Researcher: The target is the bacterial restriction endonuclease fold toxin 9, with this sequence: MEIRWLIFYVIEPFKSGSILNYQIHKYIIRSKTYTKSSLKLGRQMHKQYMAHLHNPTKGRYKEYNEIPGIRPDFVDFNTGTIYELKPYNPRAIAQGKRQLKKYKRIFEQERGGKWKTVLHVY

The starting nanobody, numbered sequentially along its chain, is: QVQLQESGGGLVQAGGSLRLSCAVSGITSSIGPMYWYRQAPGKQRELVAIIFGGGGTNYADSAKGRFTISRDNTKNTVYLQMDNLKPEDTAVYYCNAFANPTSYWGQGTQVTVSS

This is the structural model for those sequences.
Amino acid sequence: MEIRWLIFYVIEPFKSGSILNYQIHKYIIRSKTYTKSSLKLGRQMHKQYMAHLHNPTKGRYKEYNEIPGIRPDFVDFNTGTIYELKPYNPRAIAQGKRQLKKYKRIFEQERGGKWKTVLHVY
Amino acid sequence: QVQLQESGGGLVQAGGSLRLSCAVSGITSSIGPMYWYRQAPGKQRELVAIIFGGGGTNYADSAKGRFTISRDNTKNTVYLQMDNLKPEDTAVYYCNAFANPTSYWGQGTQVTVSS
């Protein structure tokens, strides 16, 4: 497997003071094959995704389901950030960007303010 | 049993300042975003400012540069410092606190700005 550098980007980054963790999708360097979309692998990856950060008493929610019609993979009310996980392939990445744009619009309508979005890949 | 108590409203001349406060009590869970809204007579309620639990803020265009939202998480209290007030800022100002999944509203405090 030959290593090649890839650049990813956060779909709709927002200011939260200085941009400290901006780099997750800004500059990720890998040289591997795309991840095929798979129900089995997808369920495995989503089960673990940010699970250790789930803490409603701290305003952090895995698989947030309080808004009808959407279920973001993770929401952090302390930072106003919506997260989604997709396999690393062009079609899934495009779908993830579209989903996050929809979630941002709905959260801004339902909760007010400007919300940030982050796309993670596996 | 959840209570939001707004204070600091009143009558002020144009160009003046007011500081609104809103204390939240009776909530046992974490409060996320806190908000100030306002509603002028015959108008729809509009968002003025939001402050997230981590301190990030957003402002309506009408408030930018004149109003400052802040919070004290140890007191579950949100503030709105309003400077350079204009007659068009006259409204009932409402505090809102979001503690997932519920939003809680205060009764409002009247702000009246005379010319």

Modeller: Every structure here, and every gain, loss or lack of change in binding, is a computational estimate rather than a measurement.

Researcher: The first variant makes I50Q and F52M in the binder's CDR2. I50 rests on the target's G113, and F52 on its G80 and W115. True or false: the binder no longer binds as well.

Modeller: False; it is predicted to bind better and becomes the working design. Q50 adds packing and a backbone hydrogen bond at target K114, and M52 adds target T79. Binder Y35 and Y37 gain bonds to the target backbone, while binder S30 loses its packing. An amide can bond where isoleucine cannot, which may help, though neither substitution is tested alone.

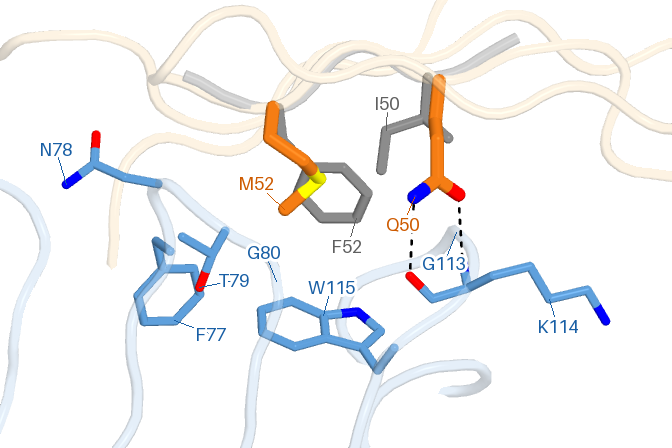
I50Q and F52M near target T79, G80 and G113 to W115, with old side chains gray, new ones orange and target residues blue. These views use one predicted model apiece and draw its polar contacts as dashes; the discussion ignores those that don't recur across predictions.

Researcher: Binder N58 in CDR2 grazes target K114, and P101 in CDR3 lies against target E66. Is N58Y with P101W enhancing, neutral or detrimental?

Modeller: Strongly detrimental, by prediction, and no reliable pose emerges. The larger rings may not fit, or CDR3 may need proline's rigidity.

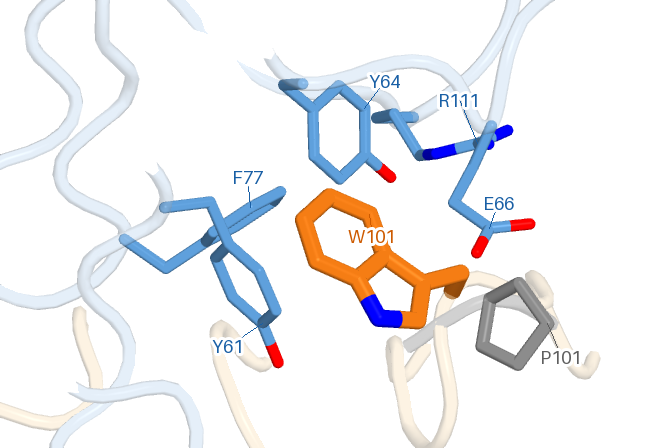
P101W laid onto the earlier pose, near target Y61, Y64 and E66.

Researcher: The binder's P33 in CDR1 and F98 in CDR3 both touch target F77, and F98 also meets target R111. Do P33L and F98E weaken binding?

Modeller: Yes, predicted binding falls sharply, and the binder's placement becomes uncertain. Glutamate could pair with arginine, but putting a charge against F77 is probably costly, and leucine may crowd the same ring.

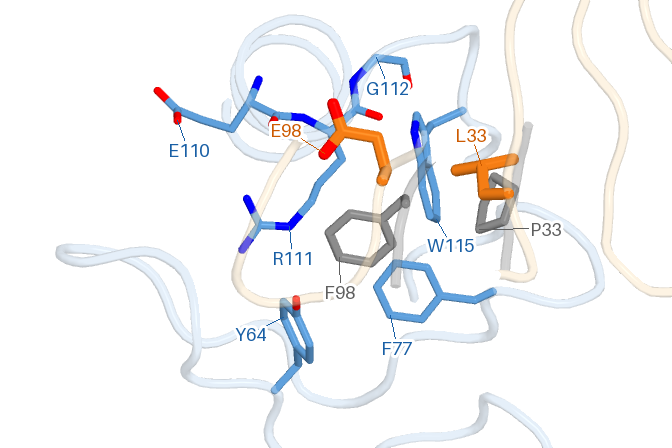
P33L and F98E overlaid on the earlier pose, beside target F77, R111 and W115.

Researcher: Binder M52 sits on target T79, G80 and W115, while G53 just brushes target F77 and N78. True or false: M52F with G53L binds less well.

Modeller: False; computed binding improves, and both are kept. F52 holds the same partners, and L53 packs against target N78. Binder P33 gains target W115, and N58 replaces Q50 in packing against target K114, though binder Y37 loses its bond. The added nonpolar surface plausibly helps.

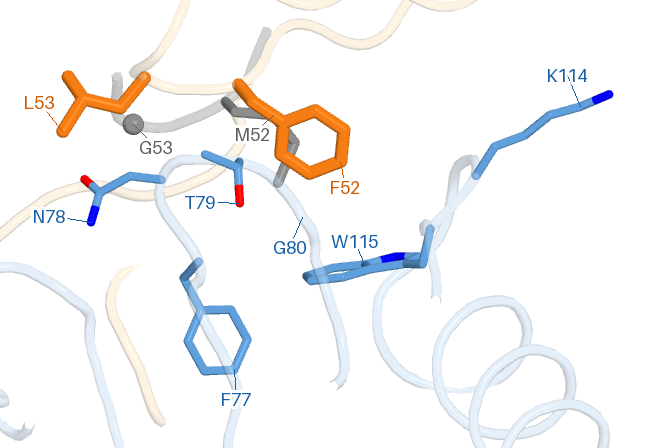
M52F and G53L beside target F77 to G80 and W115.

Researcher: Binder Y35 in CDR1 hydrogen-bonds to the backbone of target R111 and covers G112, and F52 has the contacts just described. How would you classify Y35D with F52Q?

Modeller: As very detrimental in the prediction, with no dependable complex. Two rings give way to smaller polar groups, which probably cover the target's glycines poorly.

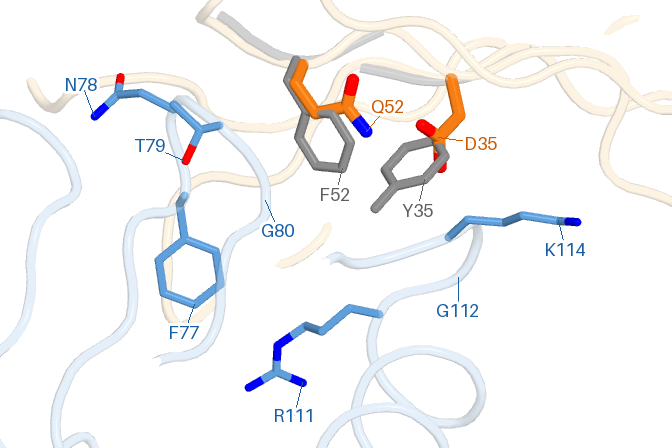
Y35D and F52Q placed on the earlier pose, near target G80, R111 and G112.

Researcher: Binder G54 in CDR2 bonds backbone to backbone with target N78. N100 in CDR3 packs against target Y61 and Y64 and hydrogen-bonds to both. Do G54Q and N100M weaken binding?

Modeller: Yes, greatly, according to the model, which finds no convincing pose. Methionine cannot reproduce the amide's hydrogen bonds, and the CDR2 turn may need glycine's flexibility.

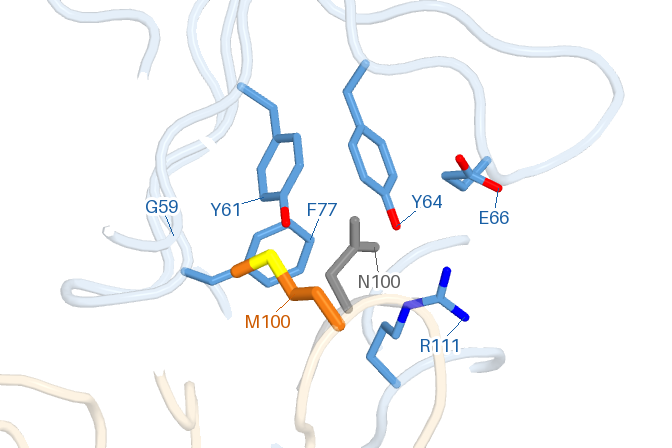
N100M laid onto the earlier pose, beside target Y61 and Y64.

Researcher: Binder L53 leans on target N78, and N58 on target K114. True or false: L53T with N58A binds less well than the working design.

Modeller: True, it is expected to bind far less well, and its pose is unresolved. Both side chains shrink, so lost packing is a reasonable guess.

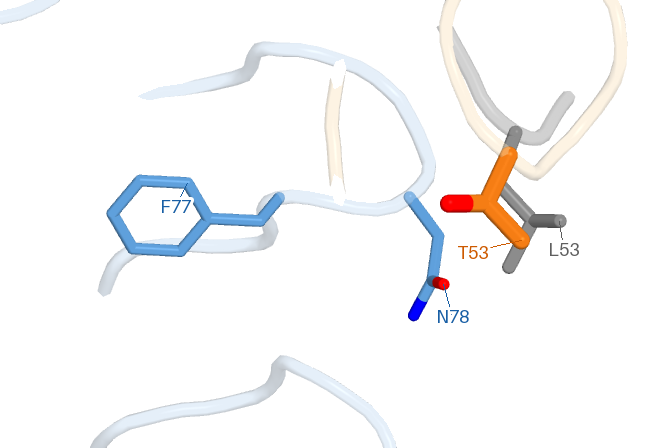
L53T beside target F77 and N78.

Researcher: N58Y and N100I change the binder asparagines that meet target K114 and the Y61 and Y64 pair, respectively. Enhancing, neutral or detrimental?

Modeller: Heavily detrimental to predicted affinity, with no trustworthy placement. Isoleucine's side chain cannot hydrogen-bond to the tyrosines, but N58Y has now appeared in two large losses and may contribute.

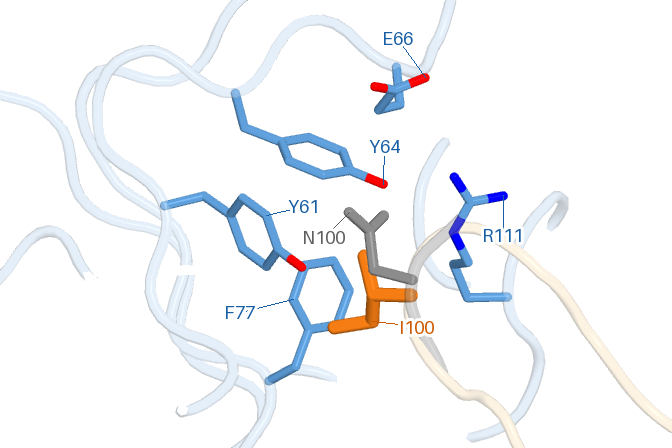
N100I overlaid on the earlier pose, near target Y61, Y64 and F77.

Researcher: Binder Q50 touches target G113 and bonds to the backbone of K114, while L53 touches target N78. Do Q50I and L53S weaken binding?

Modeller: Yes, the computed drop is large, and no clear pose remains. Isoleucine gives up the hydrogen-bonding amide and serine offers less packing surface; either could matter.

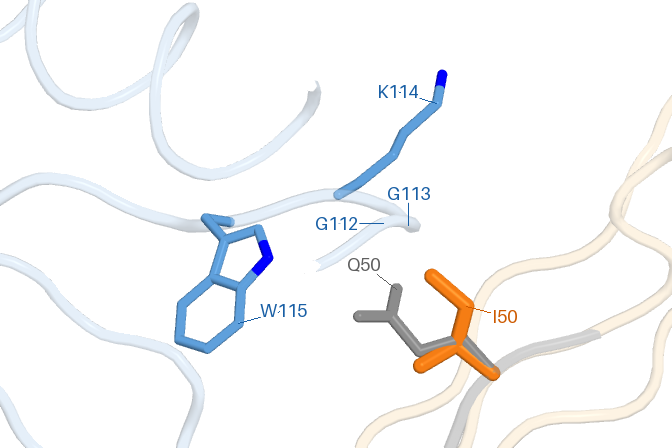
Q50I placed on the earlier pose, along target G112 to W115.

Researcher: T102 and S103, in the binder's CDR3, have no lasting contact with the target. True or false: T102R with S103D reduces binding.

Modeller: False; modelled binding is better, and both join the working design. Neither new residue contacts the target steadily, so the contacts do not explain the gain.

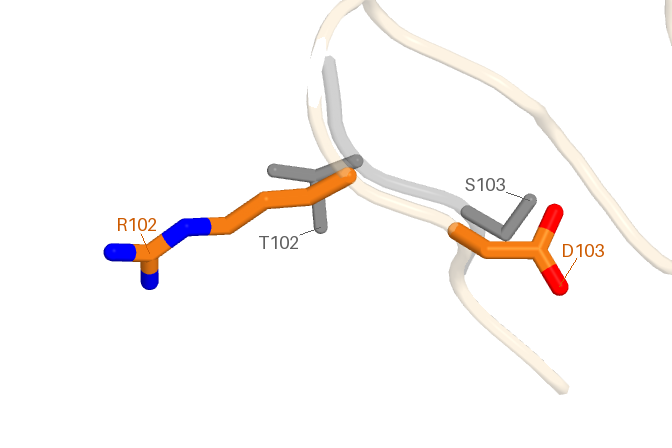
T102R and S103D, with no target residue close enough to be drawn.

Researcher: Binder S30 in CDR1 skims target P56 to G59. Y35 now lies on target R111 and G112, bonding to the backbone of each. Which way do S30T and Y35Q move affinity, if at all?

Modeller: Steeply down, in the prediction, without a credible pose. Glutamine probably cannot match tyrosine's reach and flat surface, although this pair does not separate the two effects.

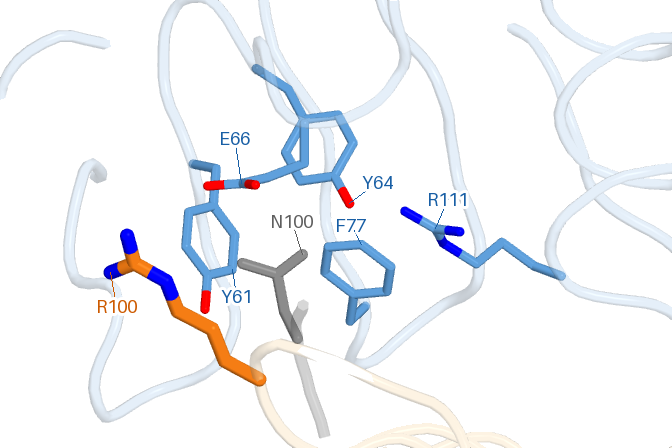
N100R laid onto the earlier pose, near target Y61, Y64 and R111.

Researcher: Before that variant in the order of trials comes F52Q with N100R, made from the same working design. Binder F52 covers target T79, G80 and W115, and N100 bonds to target Y61 and Y64. Does that pair weaken binding?

Modeller: Yes, predicted binding is much weaker, with no settled pose. Glutamine gives up the aromatic packing, and arginine may be too long for the site between the tyrosines. Neither this pair nor S30T with Y35Q is carried forward.

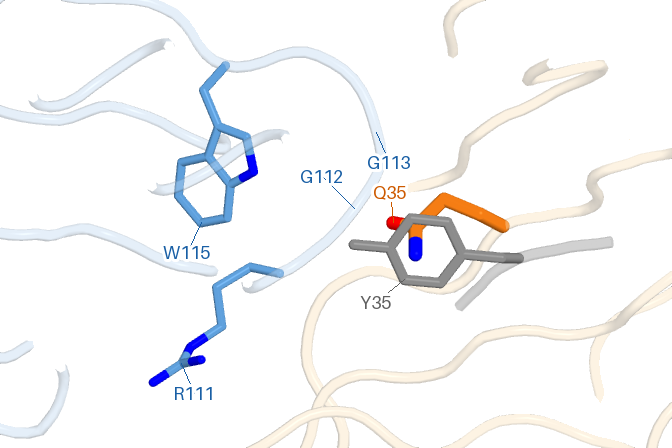
Y35Q beside target R111, G112, G113 and W115.

Researcher: Binder Q50 still reaches target G113 and K114, and L53 target N78. True or false: Q50S with L53Q binds less well.

Modeller: True, by a wide predicted margin, and the binder cannot be placed reliably. Serine may be too short to reach the K114 backbone. Position 53 also turns polar again, though always alongside another substitution.

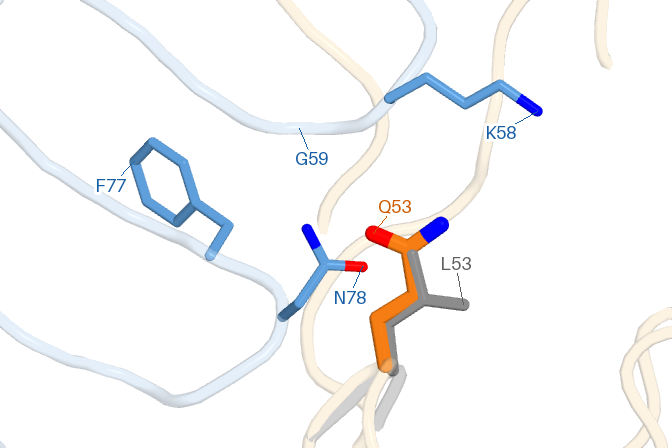
L53Q overlaid on the earlier pose, near target K58, G59, F77 and N78.

Researcher: Y35Q and N58D alter the binder's contacts with target R111 and G112, and with target K114. Enhancing, neutral or detrimental?

Modeller: Severely detrimental, as modelled, with no firm pose. Aspartate might attract the lysine, but any such benefit seems insufficient when the tyrosine is also lost.

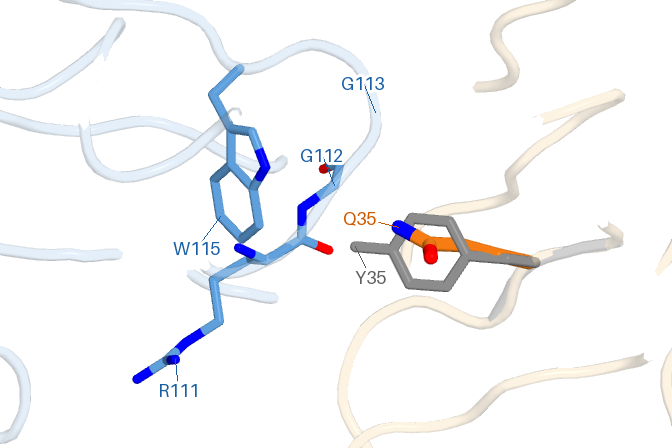
Y35Q placed on the earlier pose, near target R111 to G113.

Researcher: Binder G32 in CDR1 hardly reaches target F77, whereas F98 presses against target F77 and R111. Do G32L and F98W weaken binding?

Modeller: Yes, the expected loss is large and the geometry uncertain. Both add bulk around F77, where there may be little spare room.

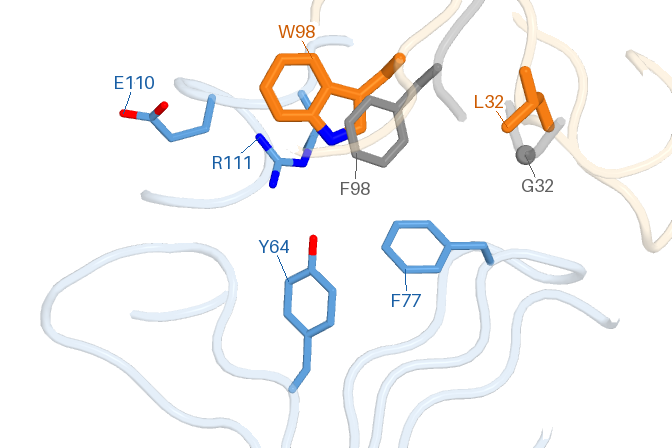
G32L and F98W laid onto the earlier pose, beside target F77 and R111.

Researcher: Binder S30 only brushes target P56 to G59, and L53 rests on target N78. True or false: S30T with L53P no longer binds as well.

Modeller: False; it is predicted to bind far better and becomes the working design. T30 hydrogen-bonds to the backbone of target T57, and P53 keeps the N78 contact. Proline may hold CDR2 in a suitable shape while threonine anchors CDR1, but their shares are unknown. The result also points to Y35Q as the likelier problem in the earlier S30T variant.

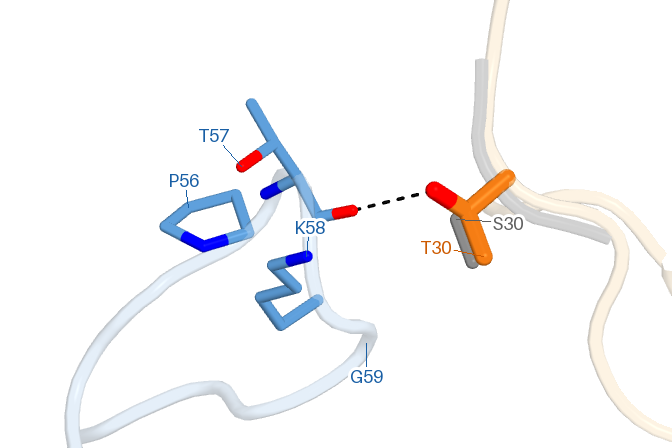
S30T beside target P56 to G59.

Researcher: Binder F52 lies over target T79, G80 and W115, and G54 bonds to the backbone of target N78. How would you classify F52W with G54M?

Modeller: As strongly detrimental to computed affinity. W52 adds target F77 and N78, and M54 keeps the backbone bond while packing against target N78 and T79. However, binder P33 loses target W115. The extra bulk may strain the loop or displace its neighbours, so more contact need not mean a better fit.

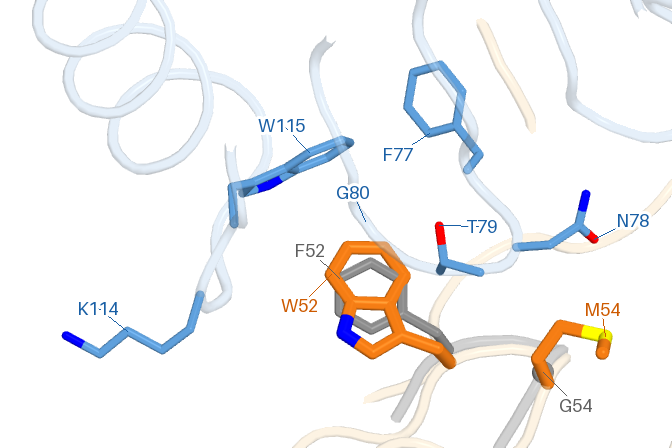
F52W and G54M near target F77 to G80 and W115.

Researcher: Binder P33 nestles against target F77 and W115, and N58 against target K114. Do P33L and N58W weaken binding?

Modeller: Yes, very substantially in the prediction, leaving no reliable pose. Both variants containing P33L fare badly, which suggests that compact proline suits this aromatic patch, though tryptophan could also be responsible here.

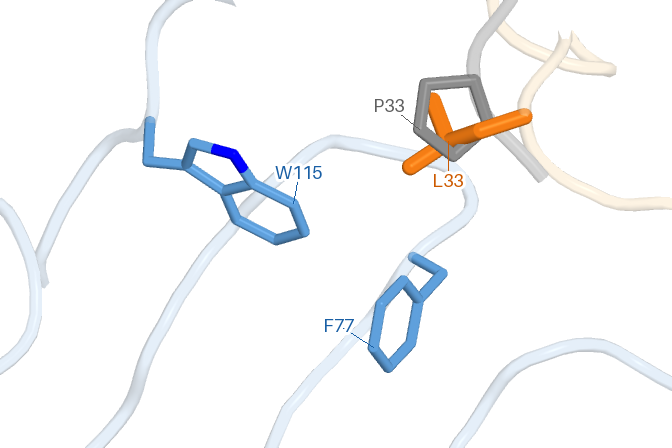
P33L beside target F77 and W115.

Researcher: Binder T30 bonds to the backbone of target T57, and P101 touches target E66. True or false: T30S with P101F binds less well.

Modeller: True; modelled binding is far weaker. S30 still bonds to T57, F101 reaches target Y61 and Y64 as well as E66, and binder D103 gains a salt bridge to target R111. But binder N100 loses its hydrogen bonds to both tyrosines and its packing against Y61. The new ring probably displaces a more valuable interaction than it supplies.

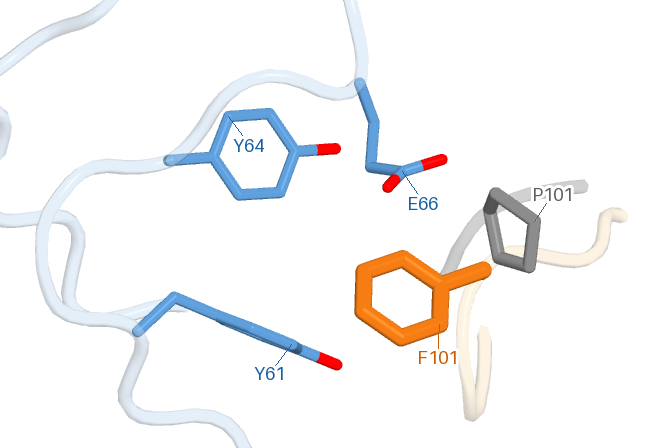
P101F beside target Y61, Y64 and E66.

Researcher: Which design is best overall?

Modeller: The one carrying S30T, I50Q, G53P, T102R and S103D relative to the start. It has a confidently modelled interface and is predicted to bind far better than the starting nanobody. Its sequence is: QVQLQESGGGLVQAGGSLRLSCAVSGITSTIGPMYWYRQAPGKQRELVAQIFPGGGTNYADSAKGRFTISRDNTKNTVYLQMDNLKPEDTAVYYCNAFANPRDYWGQGTQVTVSS

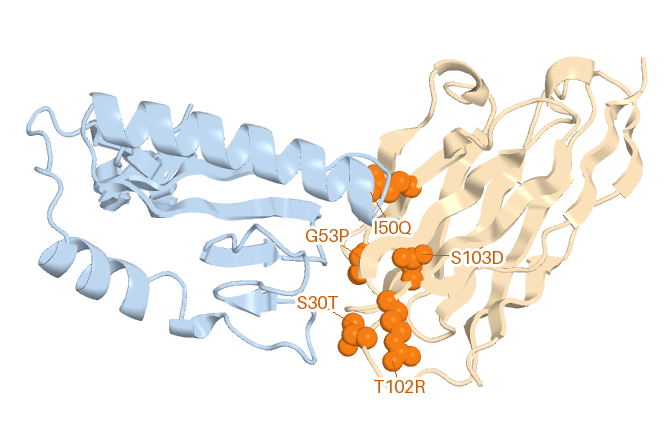
The final complex, with the target pale blue, the binder pale orange and side chains that differ from the start as orange spheres.

Researcher: What does this target want from a binder?

Modeller: The predictions favor hydrogen bonds to its exposed backbone, supported by closely fitted packing. Binder T30 bonds to target T57, Y35 to target R111 and G112, Q50 to target K114, and G54 to target N78. The small amide of binder N100 suits target Y61 and Y64, and N58 rests against target K114.

For packing, they favor phenylalanine at binder position 52, over target G80 and W115, and at 98, against target F77 and R111, with compact prolines at binder positions 33, 53 and 101. Binder R102 and D103 are favored together, for no evident structural reason.

They disfavor replacing the binder's interface rings with nonaromatic polar or charged groups, making position 53 polar, disturbing N100, or adding bulk at 32, 33, 54, 58, 98 or 101. Because every substitution comes paired with another, each of these preferences remains an inference.